The binder covers a patch of helices and neighbouring strands on bacterial ferrous iron transport protein A. It is a nanobody, numbered sequentially rather than by an antibody scheme. All structures and binding effects here are computed predictions, not measurements.

Target: MRNLTHGKLNTEYIIKAVETNDKELKEFLFTLGCYEGETVTIISILAENYVIAVKDARYSIDKDLAEVISI

Starting binder: QVQLVESGGGSVQAGGSLRLSCAASGSVSKIKNMAWFRQAPGKGREGVAVINSNTYYADAVKGRFTISQDNAKNTLYLQMNSLKPEDTAMYYCAAARAEFDPYRVYNPELYQYWGQGTQVTVSS

Here is the predicted structure of the unmutated complex.
């Protein structure tokens, strides 16, 4: 099972699931638009921070958050 | 979990100054975006100043307020100069685990963690 940290830069992926038991984290990612069926693209990676594009917005998230996004 | 506790609020005459502090504790190393919001009676919560890789200020406070942080103490500050009666509000510290686009830094819905607020009252 691969997650967003296994993805290629500038490649659009469909989110299969948000794999975490942490309800707060799952709700936060949902607020950003990171949920099943939505598309996500990695724009850049710097020091294990992932700049992602989702729903026409850019966010910088850490590796821990990227790891729970299944693609 | 992150806990935020504001302090430094109070009553002051117009033209005066106050400095707000927000002490952060818990998993603070994961925080990428911190902000000050305010809410006046009968109004919505509005963004005042935001700090991430950059700093951002609402037009109403630009040139009068300065946001800063002391990473060694995990403390966020808001220096408020030339205060006006219109600045009267409950001031809230907020934080999130992601850095946002400039277009979204003032959106309270994106902030995960909130303090209890500290009251600022500016009399004429």
């Amino acid at each position: 099972m691969r997650n967003l940290t296994h993805g290629k830069l500038n490649t659009e992926y469909i989110i299969k699931a948000v794999e975490t038991n942490d309800k707060e984290l799952k709700e936060f990612l949902f607020t950003l638009g990171c949920y099943e069926g939505e598309t996500v693209t990695i724009i850049s990676i710097l020091a294990e921070n992932y700049v992602i594009a989702v729903k026409d917005a850019r966010y910088s998230i850490d590796k821990d958050l990227a790891e729970v996004i299944s693609i | 979990q992150v806990q935020l506790v504001e302090s430094g609020g109070g009553s002051v005459q117009a033209g005066g100054s106050l400095r707000l502090s927000c002490a952060a504790s818990g998993s603070v190393s994961k925080i990428k975006n911190m902000a000050w919001f305010r809410q006046a009676p009968g109004k919505g919560r509005e963004g005042v100043a935001v700090i991430n890789s950059n700093t951002y200020y609402a037009d109403a406070v630009k040139g009068r307020f300065t946001i800063s942080q002391d990473n060694a103490k995990n403390t966020l500050y808001l220096q408020m100069n030339s205060l006006k009666p219109e600045d009267t509000a409950m001031y809230y510290c907020a934080a999130a685990r992601a850095e946002f686009d400039p277009y979204r830094v003032y959106n309270p819905e994106l902030y995960q963690y909130w303090g209890q607020g500290t009251q600022v009252t500016v009399s004429s």

Each candidate alters the best design so far and is compared with it. Changes carry forward only where stated.

## Candidate 1

Q: Is the Arg104Gln variant, altered in CDR3, likely to gain or lose affinity?

A: Likely neither. Arginine packs against the target's Ala57 and Tyr59, whereas glutamine hydrogen-bonds to Tyr59, apparently an even trade.

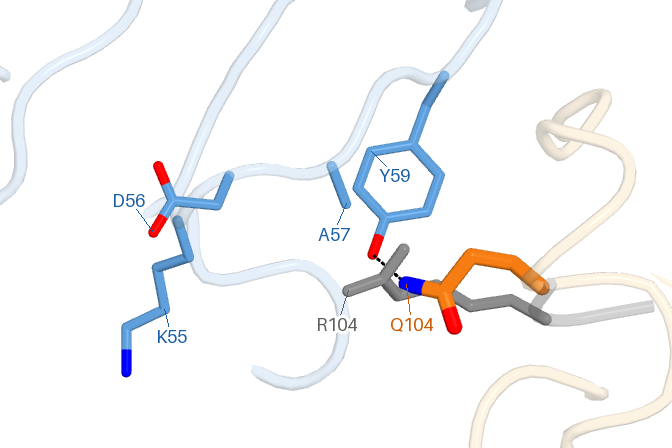
Arg104Gln near Ala57 and Tyr59, with the old side chain gray, the new orange and target residues blue. Dashes in these pictures mark polar contacts in a single prediction; the description keeps to bonds found in a majority of the models.

## Candidate 2

Q: Would you expect Arg97Asn with Phe100Tyr, both in CDR3, to help engagement?

A: No, they should hinder it greatly. Arg97 forms a salt bridge with the target's Asp62 and rests on Leu65, while Phe100 lies against Tyr59. The variant has no reliable pose. Losing the charge is a plausible cause, but neither change is isolated.

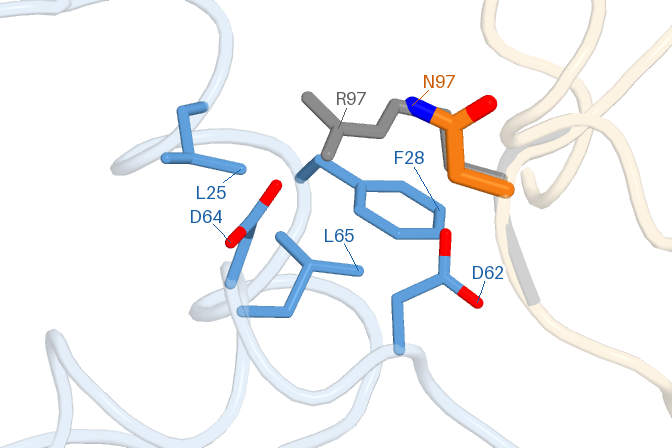
Arg97Asn near the target's Phe28, Asp62 and Leu65.

## Candidate 3

Q: Is Asn107Glu, in CDR3, expected to enhance or reduce affinity?

A: It is expected to reduce it. Neither residue steadily touches the target. Binder Arg104 swaps packing on the target's Tyr59 for a hydrogen bond, which does not clearly explain the decline.

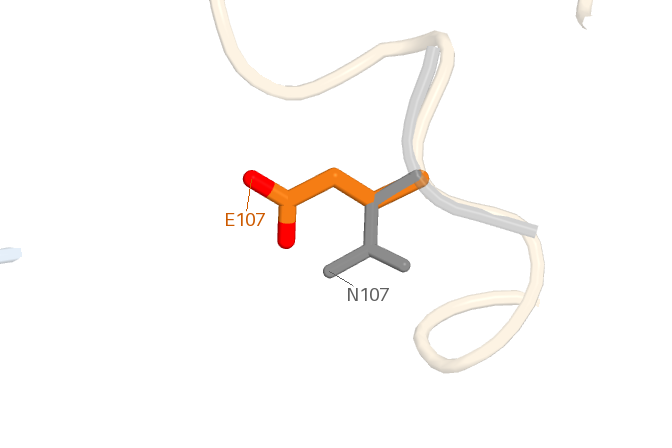
Asn107Glu, with no target residue close enough to draw.

## Candidate 4

Q: What does Leu110Tyr, in CDR3, do to predicted affinity?

A: It reduces it. Leucine grazes the target's Phe28, Thr31 and Leu32, while tyrosine settles against Thr31 and Leu32. Binder Arg104 gains a hydrogen bond to Tyr59, but Tyr113 loses its packing on Glu24. The larger ring may shift the loop.

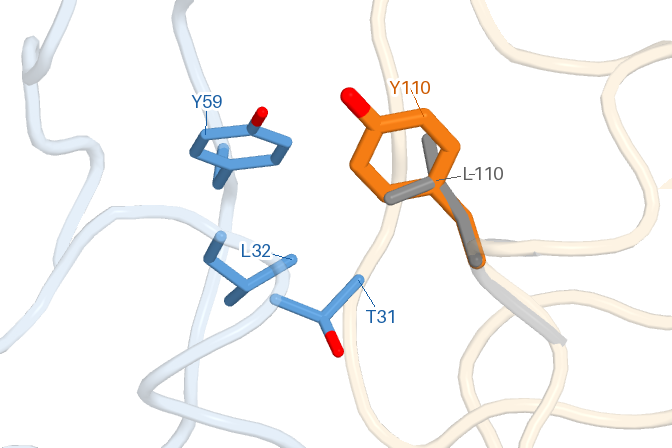
Leu110Tyr beside the target's Thr31 and Leu32.

## Candidate 5

Q: Is the Arg104His variant likely to gain or lose affinity?

A: Likely to gain. Histidine keeps arginine's packing on the target's Ala57 but not on Tyr59. Binder Lys32 leaves Ile61, while Arg97 gains contact with Phe28, perhaps reflecting a better seat on the helix. Arg104His carries forward.

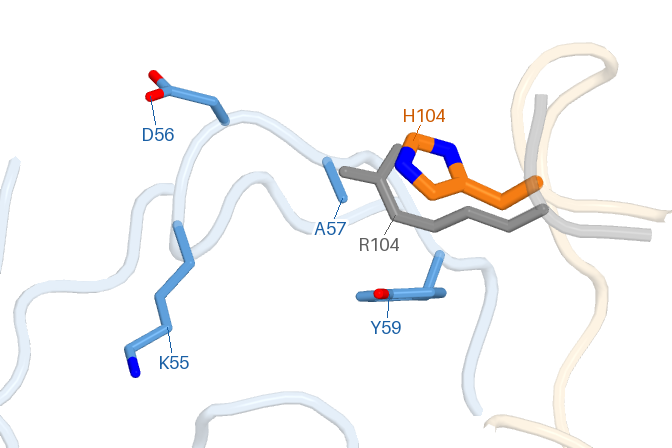
Arg104His near the target's Ala57 and Tyr59.

## Candidate 6

Q: Would you expect Tyr103Asn with His104Lys, both in CDR3, to help engagement?

A: No, they should hinder it. Position 103 has no lasting target contact either way. Histidine packs on the target's Ala57, whereas lysine only brushes Ala57 and Tyr59. Either change could be responsible.

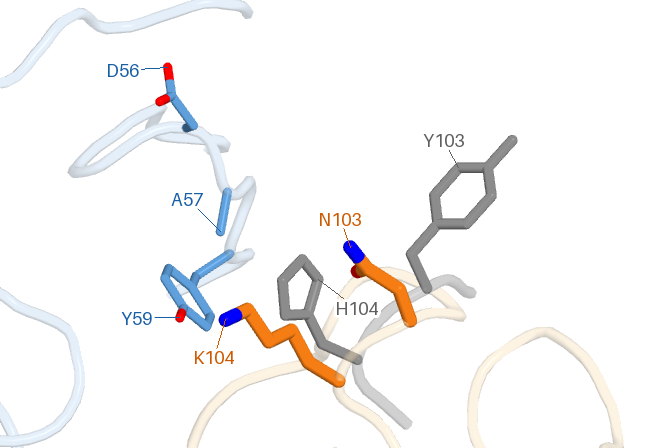
Tyr103Asn and His104Lys, with the target's Ala57 and Tyr59.

## Candidate 7

Q: Is Asn33Ser, in CDR1, expected to enhance or reduce affinity?

A: It is expected to reduce it sharply. Neither residue holds a target contact, yet binder Arg97 comes off the target's Phe28. Asn33 may support CDR3 from within the nanobody.

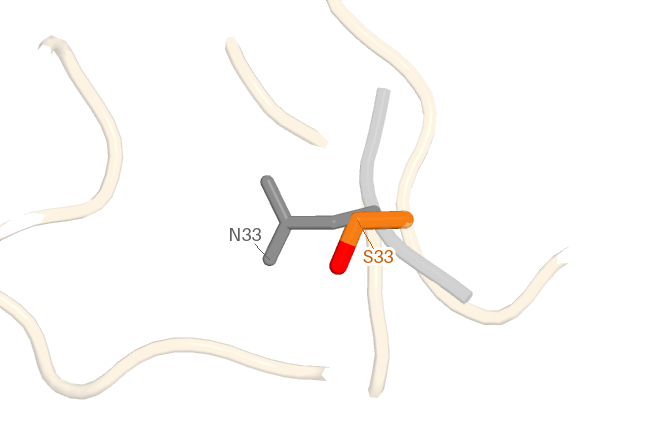
Asn33Ser, with no target residue near enough to show.

## Candidate 8

Q: What does Asn33Ser with Asn107Glu do to predicted affinity?

A: It lowers it greatly. Both positions remain without steady target contacts, but binder Ala96 and Arg97 lose their packing on the target's Phe28. Since Asn33Ser alone gives a large drop, it probably suffices here.

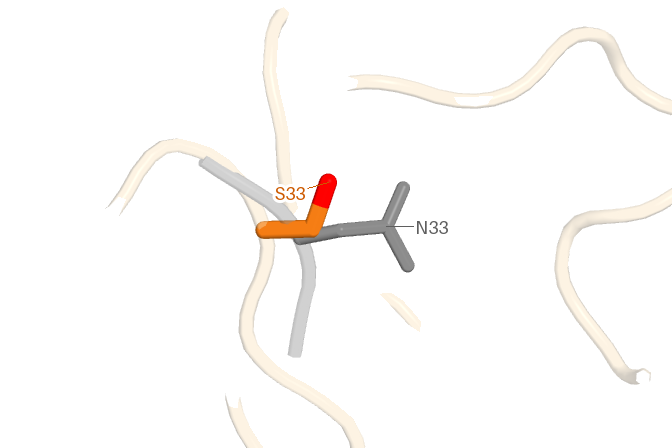
Asn33Ser in the paired variant, with no target residue in range.

## Candidate 9

Q: Is the Arg97Ser variant likely to gain or lose affinity?

A: Likely to lose a great deal. Arginine bridges to the target's Asp62 and packs on Phe28 and Leu65; short, neutral serine only skims Phe28, Ser60 and Leu65. Binder Lys30 picks up a salt bridge to Asp62, apparently too little compensation. Both reach and charge seem to matter.

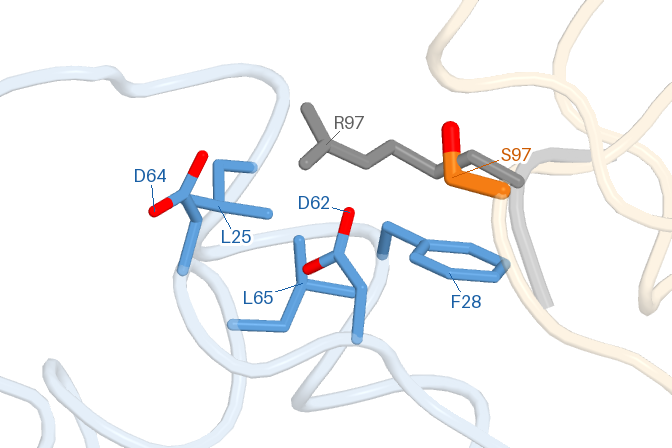
Arg97Ser near the target's Phe28, Asp62 and Leu65.

## Candidate 10

Q: Would you expect Phe100Leu to help engagement?

A: No, it should hinder it. Both residues pack on the target's Tyr59. Binder Asp101 gains Ala57 and Leu110 gains Thr31, but Arg97 loses Phe28 and His104 loses Ala57. The smaller side chain may let the loop settle less favorably.

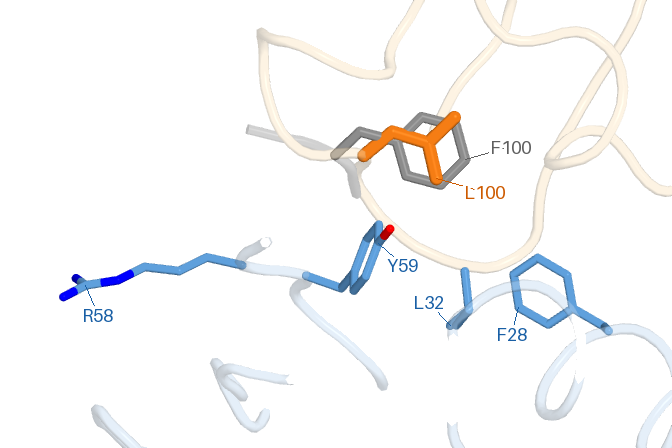
Phe100Leu near the target's Phe28 and Tyr59.

## Candidate 11

Q: Is Arg97Asp with Asp101Trp, in CDR3, expected to enhance or reduce affinity?

A: It is expected to reduce it severely, and no dependable pose emerges. Replacing Arg97 with an acid could repel its target partner, Asp62. Bulky tryptophan could disturb Asp101's packing on Arg58 and hydrogen bonds to that residue's backbone. Their shares cannot be separated.

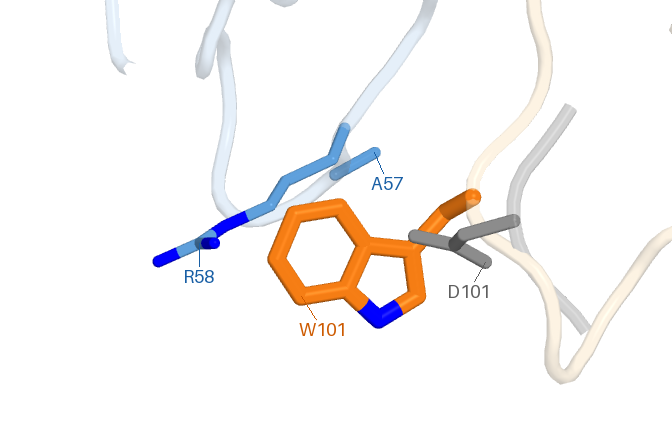
Asp101Trp laid onto the earlier pose, beside the target's Ala57 and Arg58.

## Candidate 12

Q: What does Asn52Gln, in CDR2, with His104Lys do to predicted affinity?

A: It raises it greatly. Position 52 makes no steady target contact either way, and lysine packs on the target's Ala57 as histidine does. New packing joins binder Glu99 to Ser60, Phe100 to Phe28 and Asp101 to Ala57, suggesting a snugger CDR3. Lysine also appears in the poorer candidate 6, and neither change is tested alone, so credit stays with the pair. Both carry forward.

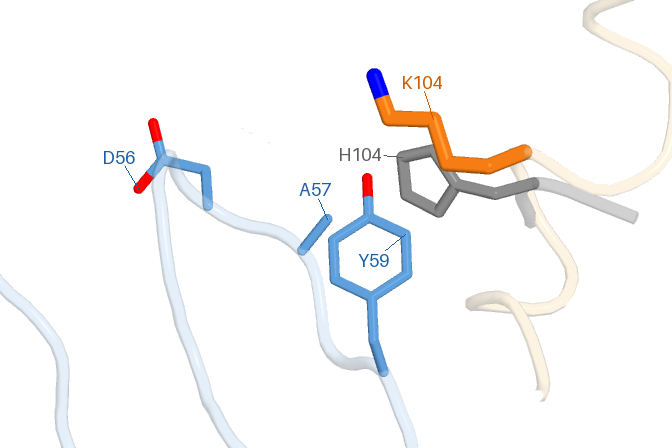
His104Lys near the target's Ala57 and Tyr59.

## Candidate 13

Q: Is the variant with Lys30Arg, in CDR1, and Ala96Gly, in CDR3, likely to gain or lose affinity?

A: Likely to lose heavily, with its placement left uncertain. Lys30 forms a salt bridge with the target's Asp64, and Ala96 rests on Phe28. Arginine keeps the charge but alters the shape; glycine removes a methyl group and may loosen the loop. Either could matter.

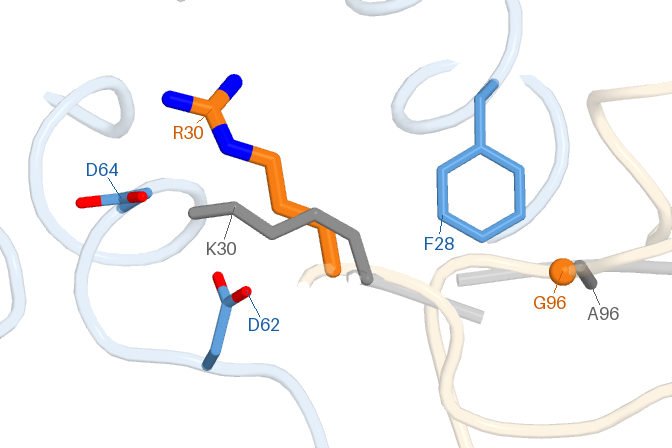
Lys30Arg and Ala96Gly, with the target's Phe28, Asp62 and Asp64.

## Candidate 14

Q: Would you expect Phe100Leu with Asn107Glu to help engagement?

A: No, predicted engagement is about unchanged. Leucine keeps the target's Tyr59 but loses Phe28, as does binder Ala96 its own contact with that ring. Position 107 still has no steady partner. Each change is unfavorable in an earlier design, and the contacts do not explain this tolerance.

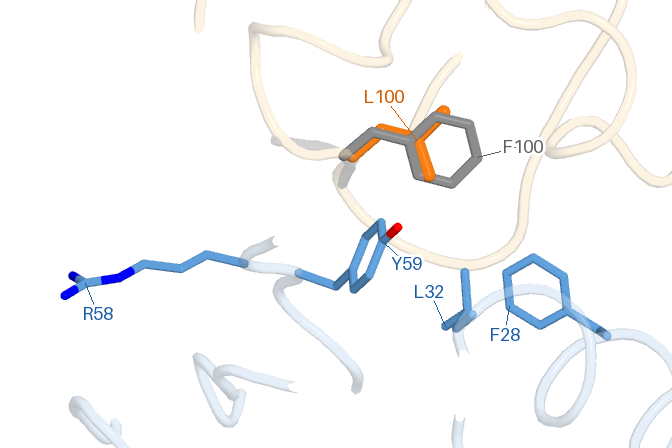
Phe100Leu in the paired variant, near the target's Phe28 and Tyr59.

## Candidate 15

Q: Is Ala96Val expected to enhance or reduce affinity?

A: It is expected to reduce it greatly. Valine still packs on the target's Phe28, and binder Lys32 gains a hydrogen bond to Asn49. However, Phe100 loses Phe28, Asp101 loses Ala57 and Leu110 loses Thr31. The branched side chain may prop the loop away.

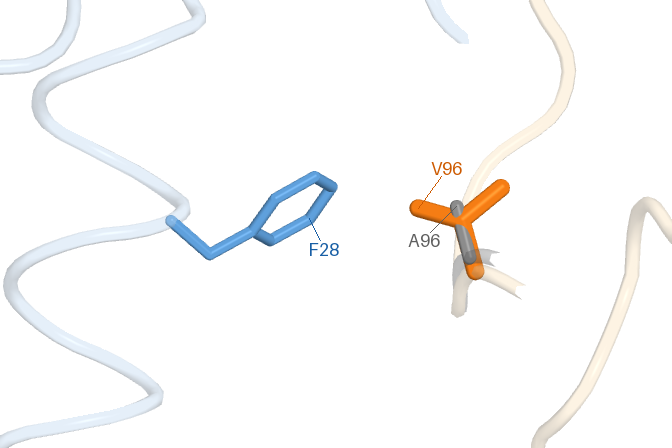
Ala96Val against the target's Phe28.

## Candidate 16

Q: What does Ala98Arg with Tyr113Asn, both in CDR3, do to predicted affinity?

A: It reduces it drastically, leaving no trustworthy pose. Ala98 sits against the target's Phe28, where arginine may not fit. Tyr113 packs on and hydrogen-bonds to Glu24, which shorter asparagine may not reach. Neither change is isolated.

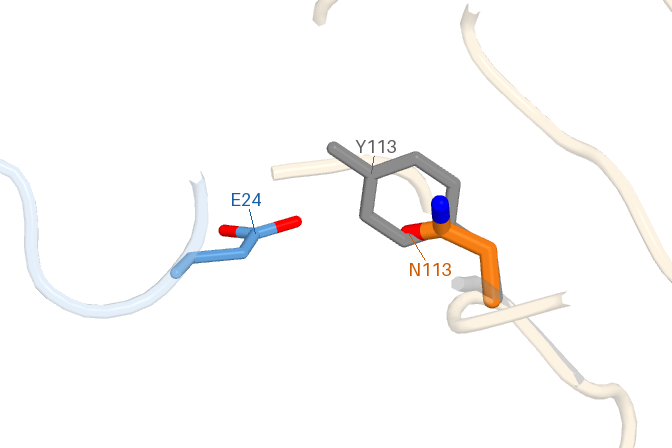
Tyr113Asn laid onto the earlier pose, beside the target's Glu24.

## Candidate 17

Q: Is Asn107Glu alone, on the current best design, likely to gain or lose affinity?

A: Likely neither. Position 107 again lacks steady target contact, while binder Lys32 gains a hydrogen bond to the target's Asn49. The contrast with candidate 3 suggests that its effect depends on the surrounding sequence.

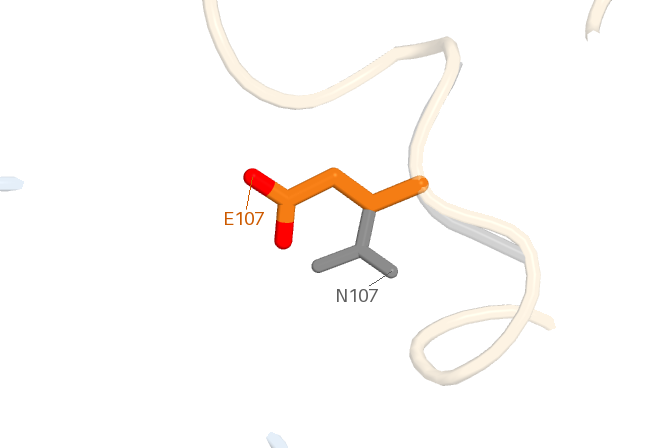
Asn107Glu, with no target residue within drawing range.

## What the predictions favor

The best design overall is candidate 12, which differs from the start by Asn52Gln and Arg104Lys. It is predicted to bind far better, with a confidently modelled interface.

Final binder: QVQLVESGGGSVQAGGSLRLSCAASGSVSKIKNMAWFRQAPGKGREGVAVIQSNTYYADAVKGRFTISQDNAKNTLYLQMNSLKPEDTAMYYCAAARAEFDPYKVYNPELYQYWGQGTQVTVSS

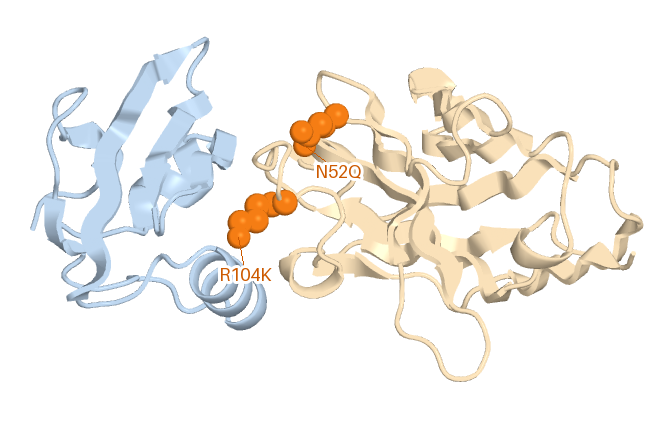
The final complex, with the target pale blue, the binder pale orange and changed side chains as orange spheres.

The predictions favor a CDR3 that fits closely around the target's Phe28, using small alanines at 96 and 98 alongside Arg97, Phe100 and Gln112. Position 97 needs a long, positive side chain to reach Asp62 and cover Leu65. Binder Lys30 pairs with Asp64, and Tyr113 meets Glu24.

Along the target's strand, binder Glu99 and Asp101 make backbone hydrogen bonds with Ser60 and Arg58. Position 100 supplies a hydrophobic group for Tyr59, with phenylalanine the safer choice. Position 104, beside Ala57, accepts several polar side chains, with lysine favored in combination with Gln52.

The predictions argue against shortening Arg97, adding bulk at 96 or 110, and replacing Asn33 with serine, even though that position makes no steady contact with the target.